Biochemist: This site on a GrpB family protein from Alphaproteobacteria mixes greasy helical surfaces with charged strands and loops. How does a helical minibinder cover the former while satisfying the latter?

The target is: MPLTSPIKPYDPTWPQQYAAEEARLKPVFGLALIGIHHVGSTAIPDLAAKAEIDVLAVVNSDGGLEGWSRSLVALGYRRGSDLSPGHHFFKRDVGGARTHKLHVCLDGHGQIARMLRFRDHLRRHAEDRLKYQELKLRLESENSSGIQQYLIAKDPFIQDILANPD

The starting binder is: QEEEEEAEEEEMELSEEMQEILAAAENMSFDAKLALRRMLREMKARSSNPEFYEDLLDALEMMMDYQAAEELVSQ

Structure prediction before any mutation:
């Protein structure tokens, strides 16, 4: 089983860690920035999570991406692969541990609403938050079943991935 | 010069592959995404480019998180 960041109890310092990172990131995007948000599980009080701060930056144009990438490298980020058209991804590691993930989304991208609805719903609904937390903890410990592997094996796109490793 | 062009072509191919995999995964059932997660973890352990699989796993787990939460909202 590969090593991953552990899920930890909610840390009440996570909002301040986000606020500090927001301040570092805003100047990178300048006038292109329409909004910047704390997203993901660390944005939800009383929810156990990996201690990785997820930031969503919404931009009106991504024509400045190369300049932003250089500025982000100076702040300790590495650019990851784009996750979809208009959804750029950067990650920051300190001492071999992932500390921040940055999503840069072009305004109108569907993931913007999805990330904000996830956060806002679980902030407001403690019963669903508890159900989600229990599911998340269970999934961290589960192995795939034989039936799941059988279903994946019949998927032609997944078979193509497995046939052309790396 | 030639090495830079080859590296740029490889990076472009990896970015296209990332987006294709994630687009295909979006409509997979939760159980299928879970099985894909296990396969990607195994591929990461054997890969000369584990960072690609780390990013892919991060994105897949995000999809799984949102799918689970959306099912809670719809109840």
């Amino acid at each position: 089983m590969p090593l991953t960041s552990p899920i930890k109890p909610y840390d009440p310092t996570w909002p301040q860690q986000y606020a500090a990172e927001e301040a570092r990131l805003k100047p990178v995007f300048g006038l292109a920035l329409i909004g910047i948000h704390h997203v993901g599980s660390t944005a939800i009080p009383d929810l156990a999570a990996k201690a990785e701060i997820d930031v969503l930056a919404v931009v009106n144009s991504d024509g400045g991406l190369e300049g932003w990438s250089r500025s982000l490298v100076a702040l300790g980020y590495r650019r990851g692969s784009d996750l979809s058209p208009g959804h750029h991804f950067f990650k920051r590691d300190v001492g071999g541990a992932r500390t921040h993930k940055l999503h840069v989304c072009l305004d109108g991208h569907g993931q913007i609403a999805r990330m904000l609805r996830f956060r806002d719903h679980l902030r407001r609904h403690a019963e669903d938050r508890l159900k989600y937390q229990e599911l998340k903890l269970r999934l961290e410990s589960e192995n795939s079943s034989g039936i799941q592997q059988y279903l994946i094996a019949k998927d032609p796109f997944i078979q193509d991935i497995l046939a052309n490793p790396d | 010069q030639e090495e830079e062009e080859e590296a740029e072509e490889e990076e472009m191919e990896l970015s296209e592959e990332m987006q294709e995999i994630l687009a295909a995964a979006e409509n997979m059932s939760f159980d299928a995404k879970l099985a894909l997660r296990r396969m990607l973890r195994e591929m990461k352990a054997r890969s000369s480019n584990p960072e690609f699989y780390e990013d892919l796993l991060d994105a897949l787990e995000m999809m799984m998180d949102y799918q689970a939460a959306e099912e809670l909202v719809s109840q």

Structural biologist: We can follow that through changes to the binder, comparing each trial with the current lead, initially the starting design. All the structures and binding outcomes are predictions, with no measured affinities behind them.

Biochemist: If we introduce D58->Q/M62->L, should we expect the binder to improve?

Structural biologist: No, expect a steep decline. Both sit in binder helix 3. Q58 hydrogen-bonds to target K101 and meets F89, but gives up the aspartate's salt bridge to target R98. M62 rests against target H103 and M115, which the shorter, branched leucine only grazes. Lost charge pairing, poorer fit or both could be responsible.

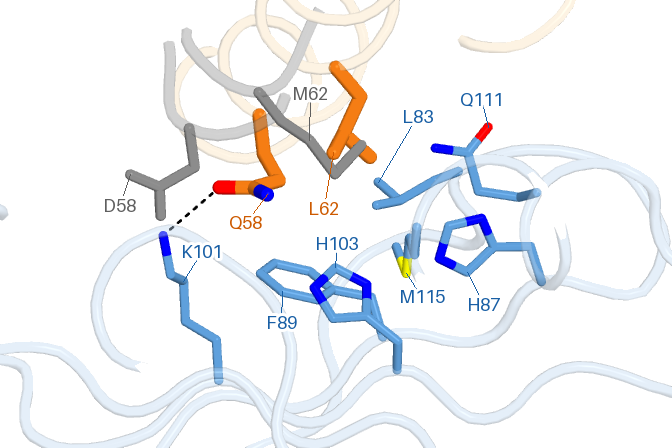
D58->Q/M62->L near target F89, K101, H103 and M115, with old side chains gray, new ones orange and target residues blue. Each close-up shows one of several predicted models, with close polar atoms joined by dashes; a bond that most other predictions lack is treated as absent in the text.

Biochemist: How would you classify the effect of E20->M/R41->H on binding?

Structural biologist: Unchanged, by prediction. In helix 1, M20 loses the glutamate's contact with target F157. In helix 2, H41 hydrogen-bonds to the backbone of target L3, where arginine only skims T4 and E140. The effects may be small or may cancel.

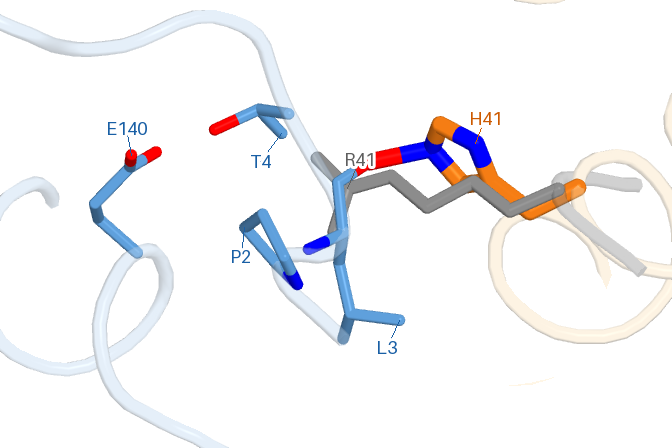
R41->H beside target L3, T4 and E140.

Biochemist: Does E20->D/L22->A/A35->P raise, lower or preserve binding?

Structural biologist: It lowers predicted binding sharply. The shortened residues 20 and 22 let go of target F157 and L83, respectively, and P35 loses alanine's fit against target I152. Proline lacks the amide hydrogen a helix needs, so it may also distort helix 2, but no change is isolated.

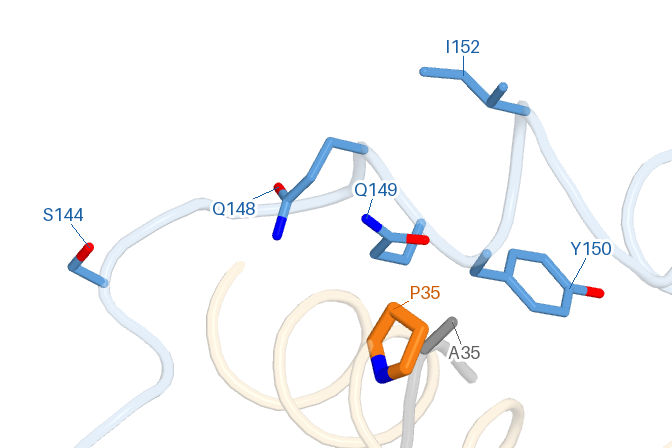
A35->P near target Q149 and I152.

Biochemist: Does K44->M/V73->K cost us anything?

Structural biologist: No, it gains predicted binding and becomes the current lead. K44 in helix 2 has no lasting partner, whereas methionine lies against target L3, a plausible hydrophobic gain. K73 keeps valine's contact with target H121. Salt bridges also form from binder R41 to target E140 and binder D58 to target K101, while binder E70 loses its bridge to target R114, so the credit is uncertain.

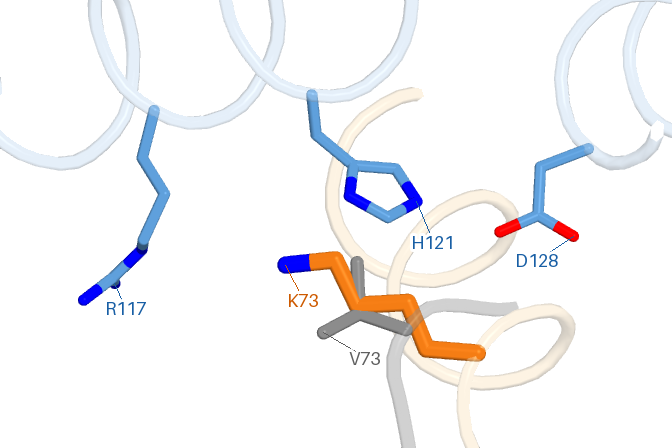
V73->K near target R117, H121 and D128.

Biochemist: Is R41->I harmful or helpful?

Structural biologist: Neither, in the predictions. Isoleucine gives up the salt bridge to target E140 and only brushes L3 and N143, suggesting that this bridge is dispensable.

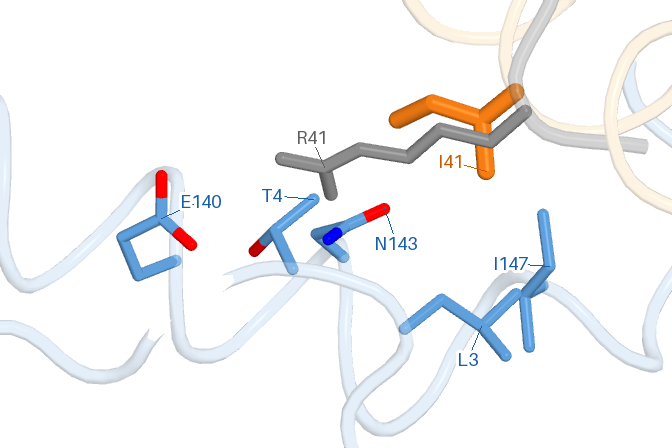
R41->I near target L3, E140 and N143.

Biochemist: Should we expect an improvement from L72->I?

Structural biologist: Yes, improvement is expected, and I72 joins the current lead. Near the end of helix 3, leucine touches target K131 and Y132; isoleucine keeps both and adds D128. With size and hydrophobicity alike, the earlier branch presumably fits this surface better, although some helix 2 contacts fade.

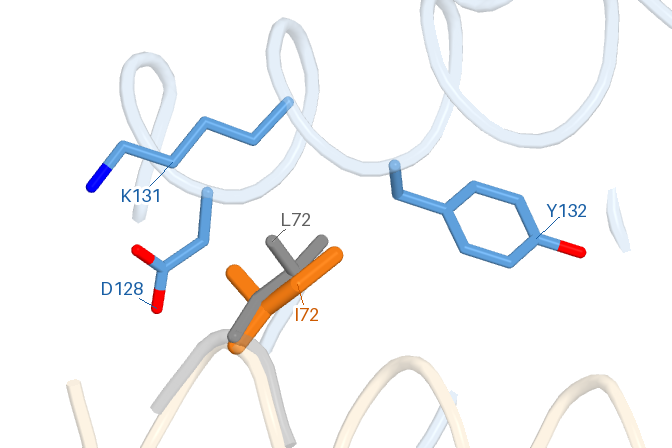
L72->I against target D128, K131 and Y132.

Biochemist: How would you classify E11->Q/Q19->I/A69->L?

Structural biologist: Predicted binding increases, and all three enter the current lead. In helix 1, Q11 hydrogen-bonds to the backbone of target G80, where glutamate has no regular partner. I19 keeps glutamine's contacts with target D82 and S84, trading L83 for P85. In helix 3, A69 reaches only target F118, while leucine also reaches H121 and L122. Fuller hydrophobic packing probably helps, but the contributions cannot be separated.

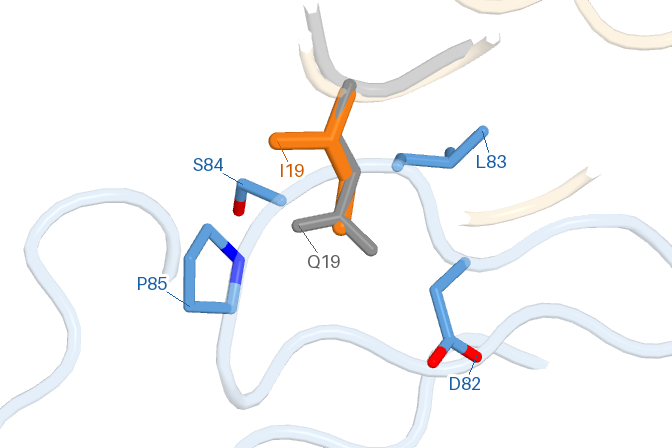
Q19->I along the target loop from D82 to P85.

Biochemist: Does E51->D raise, lower or preserve binding?

Structural biologist: It preserves it, as modelled. This helix 3 carboxylate pairs with target R78 and K91 at either length, probably because those long, flexible partners can adjust. The current lead keeps E51.

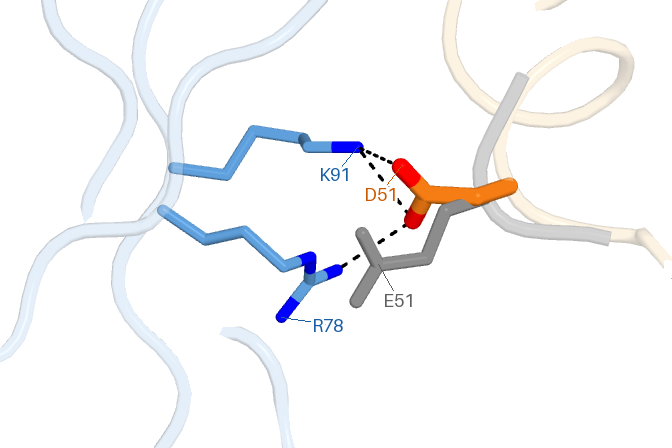
E51->D with target R78 and K91.

Biochemist: Is there any cost to Q11->T/S15->R/R41->N?

Structural biologist: Yes, predicted binding is lost. T11 drops the hydrogen bond to target G80. S15 bonds to the backbone of target D82, whereas arginine abandons that and brings positive charge near target R79. N41 loses the bridge to target E140, but so does the tolerated isoleucine, making the helix 1 changes likelier causes.

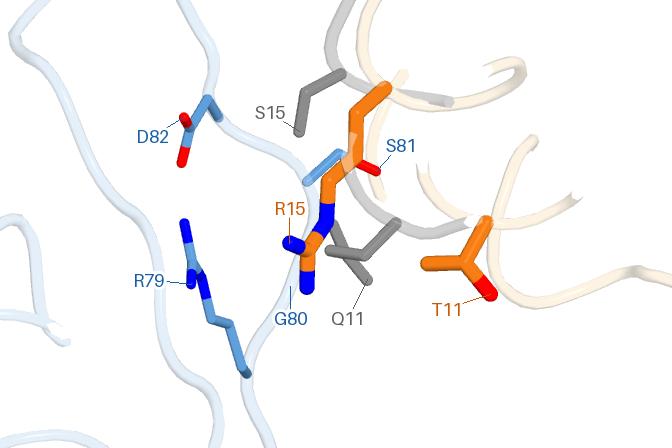
S15->R/Q11->T beside target R79, G80 and D82.

Biochemist: Is L34->V/D65->A helpful or harmful?

Structural biologist: Apparently neither, in the model. V34 in helix 2 still meets target L139. A65 in helix 3 stays against target F118 and Y132 but loses the hydrogen bond to Y132 and the salt bridge to K136. Perhaps those bonds do little more than repay the cost of taking aspartate out of water.

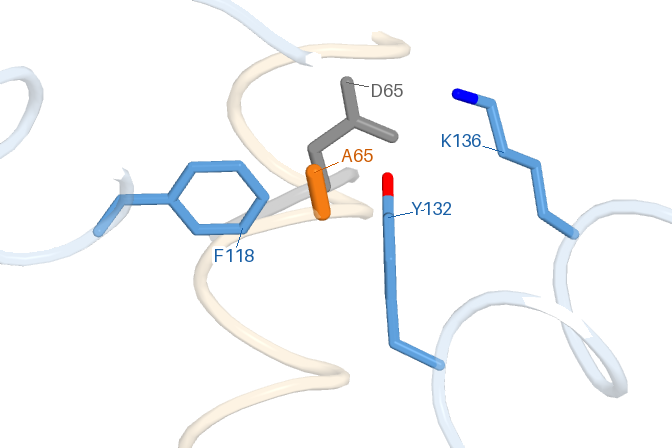
D65->A near target F118, Y132 and K136.

Biochemist: Would E51->D/E54->D/Y66->E be expected to improve the binder?

Structural biologist: No, expect no meaningful difference. Along helix 3, D51 keeps target R78 but releases K91, which D54 picks up while retaining R98. Y66 lies against target Q111, R114 and F118 and hydrogen-bonds to Q111; glutamate concentrates on R114, forming a salt bridge that may offset the lost ring.

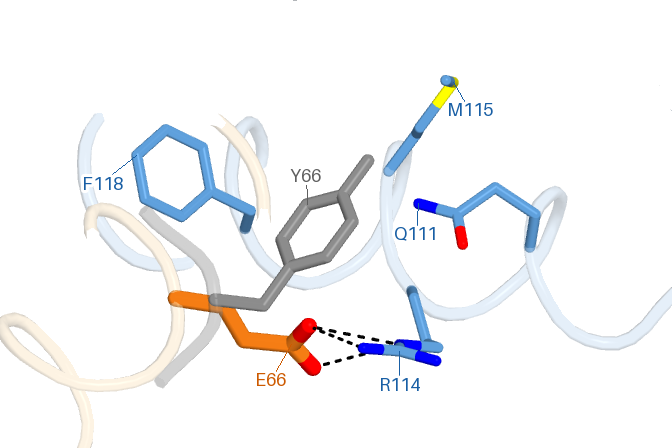
Y66->E near target Q111, R114 and F118.

Biochemist: Classify R46->E/E51->D: is binding increased, decreased or unchanged?

Structural biologist: Unchanged, computationally. Position 46 in helix 2 has no lasting target partner with either charge, and D51 retains the bridges to target R78 and K91, so the interface is little disturbed.

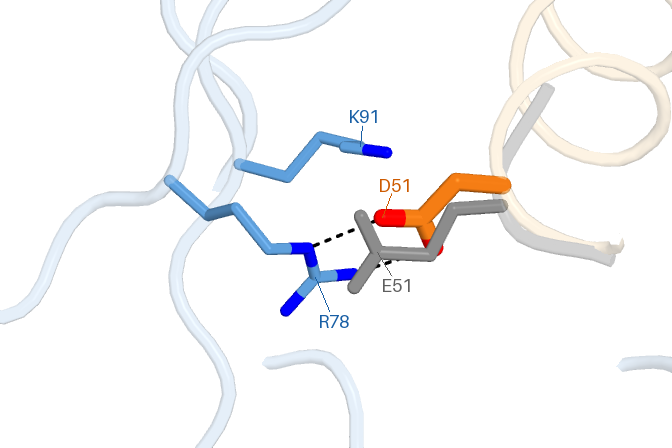
E51->D beside target R78 and K91.

Biochemist: Is binding raised, lowered or preserved by L14->F/M39->Y/R41->H?

Structural biologist: Preserved, by prediction. Position 14 in helix 1 only skims target S81 either way, and Y39 in helix 2 loses methionine's faint contact with target A153 and L162. H41 swaps the bridge to target E140 for a hydrogen bond to N143. Neither larger aromatic residue finds a surface to cover.

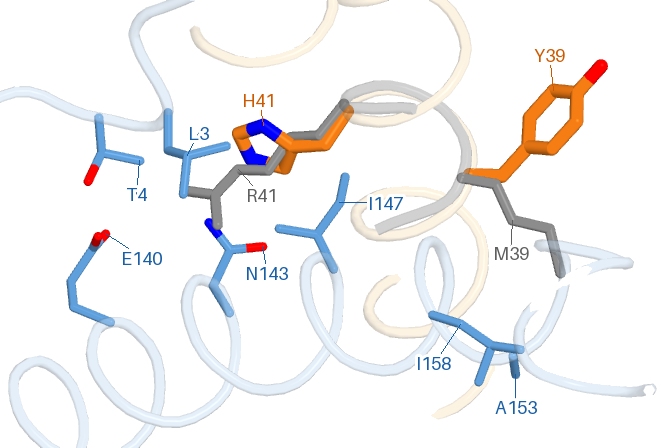
R41->H/M39->Y near target E140, N143 and A153.

Biochemist: Does R41->I cost anything on the current lead?

Structural biologist: No, predicted binding holds. This time isoleucine settles against target L3, exchanging the E140 salt bridge for a hydrophobic contact without evident profit.

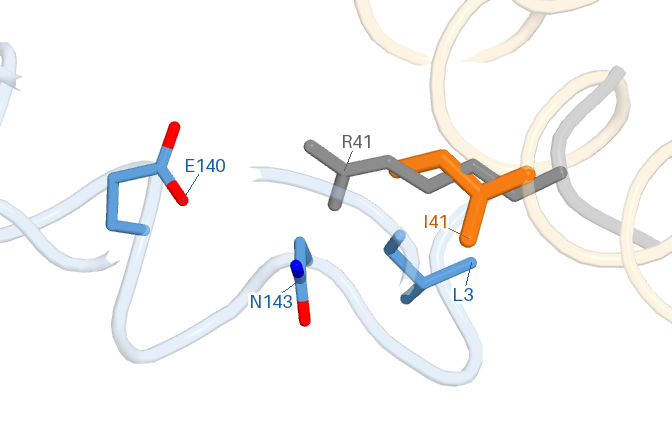
R41->I near target L3, E140 and N143.

Biochemist: Is M44->V/Y66->P harmful or helpful?

Structural biologist: Very harmful, the prediction suggests. V44 no longer reaches target L3, P66 loses target Q111, R114 and F118, and the binder shifts position. Since glutamate is tolerated at 66, I suspect proline disrupting helix 3 more than the missing ring, though valine may contribute.

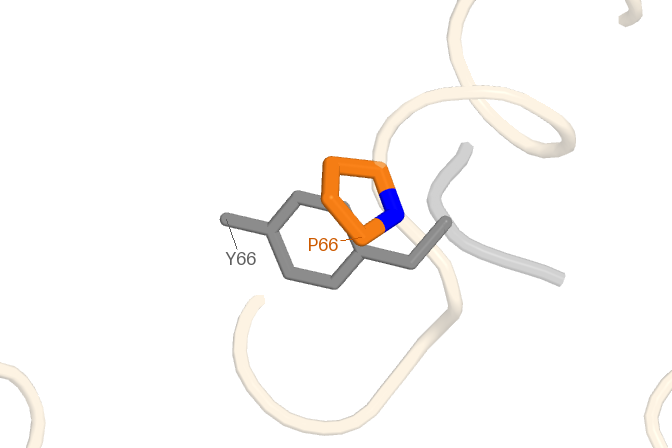
Y66->P, with the old binder laid onto the new pose and no target residue close enough to draw.

Biochemist: If we introduce E51->M/F52->T/D65->E, should we expect improvement?

Structural biologist: No, expect a large decline. M51 touches target R78 but cannot form salt bridges with it or K91. T52 loses phenylalanine's light contact with target S81. E65 stays against target F118 and Y132 without the bonds to Y132 and K136. Alanine loses those too without an overall penalty, so likelier causes are the missing charge at 51, a poorly accommodated carboxylate at 65, or weakened packing within the binder at 52.

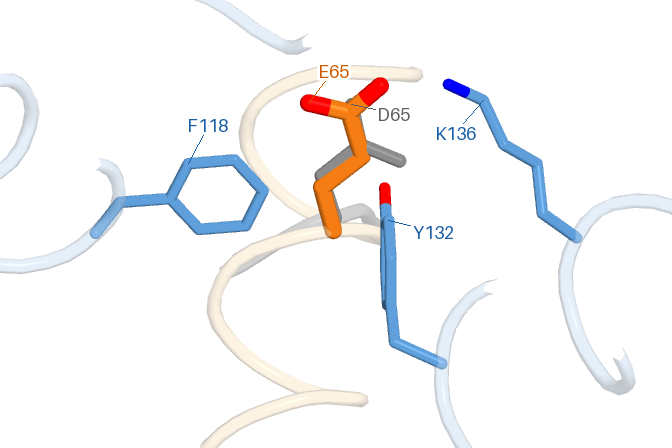
D65->E near target F118, Y132 and K136.

Biochemist: How would you classify Y66->E alone?

Structural biologist: Predicted binding is unchanged. Glutamate gives up tyrosine's contact with target F118, keeps a hydrogen bond to Q111 and adds a salt bridge to R114. Charge pairing seems able to stand in for aromatic packing here.

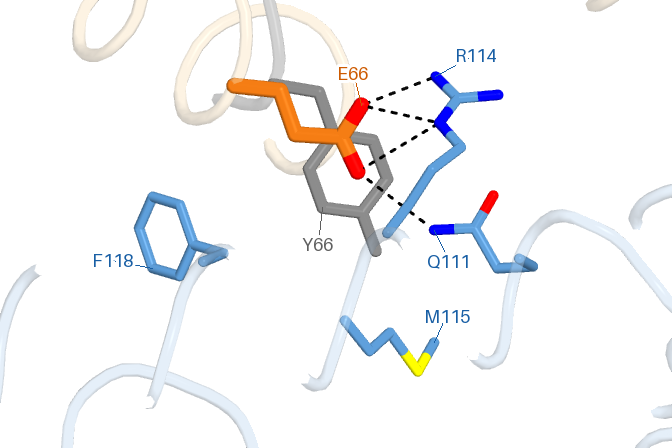
Y66->E with target Q111, R114 and F118.

Biochemist: Does R41->I/E51->D raise, lower or preserve binding?

Structural biologist: It preserves predicted binding, as each does alone. I41 trades target E140 for L3, and D51 still pairs with target R78 and K91. The current lead stays.

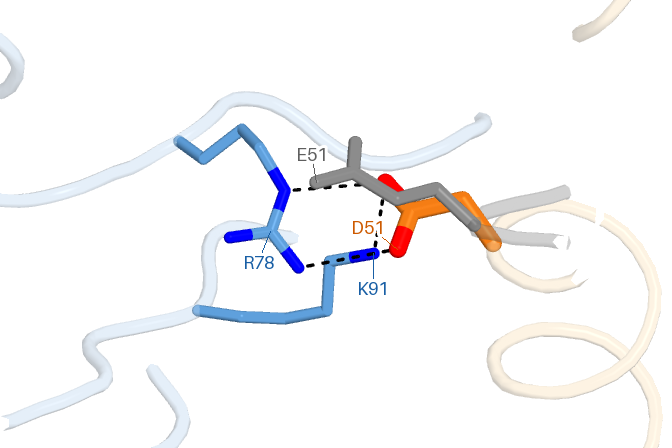
E51->D facing target R78 and K91.

Biochemist: Which design is best overall?

Structural biologist: The one carrying E11->Q/Q19->I/K44->M/A69->L/L72->I/V73->K. It is predicted to bind far better than the start, with a confidently modelled interface.

Its sequence is: QEEEEEAEEEQMELSEEMIEILAAAENMSFDAKLALRRMLREMMARSSNPEFYEDLLDALEMMMDYQALEEIKSQ

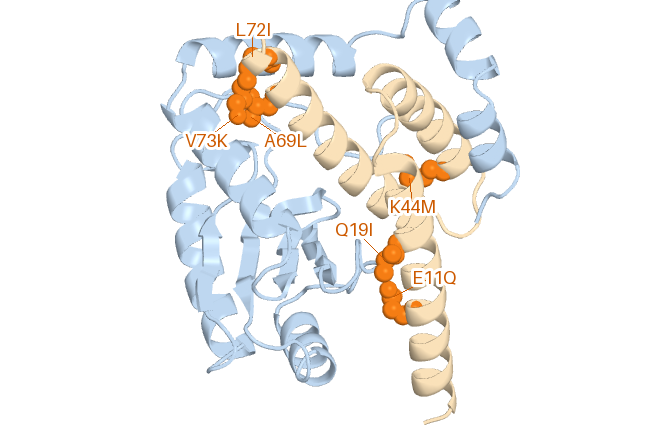
The final complex, with the target pale blue, the binder pale orange and side chains that differ from the start as orange spheres.

Biochemist: So what does this target want from a binder?

Structural biologist: The predictions favor a helix 3 that is acidic at one end and hydrophobic toward the other. Carboxylates at binder 51, 54, 55 and 58 face target R78, K91, R98 and K101, and either length serves at 51. Farther along, binder M62 meets target H103 and M115, binder L69 covers target F118, H121 and L122, and binder I72 fits against target D128, K131 and Y132. Position 66 accepts tyrosine or glutamate beside target R114.

On helix 1, they favor polar Q11 and S15 for bonding to the backbone of target G80 and D82, with hydrophobic I19 and L22 along the same loop. On helix 2, they favor small A35 against target I152 and methionine at 44 reaching target L3, while 41 is permissive.

They argue against proline within these helices, neutralizing 51 or 58, shortening 22 or 62, and placing arginine at 15 near target R79. Each of those warnings comes from combined changes, so each remains an inference. Of the favored changes, only L72->I shows a predicted gain on its own.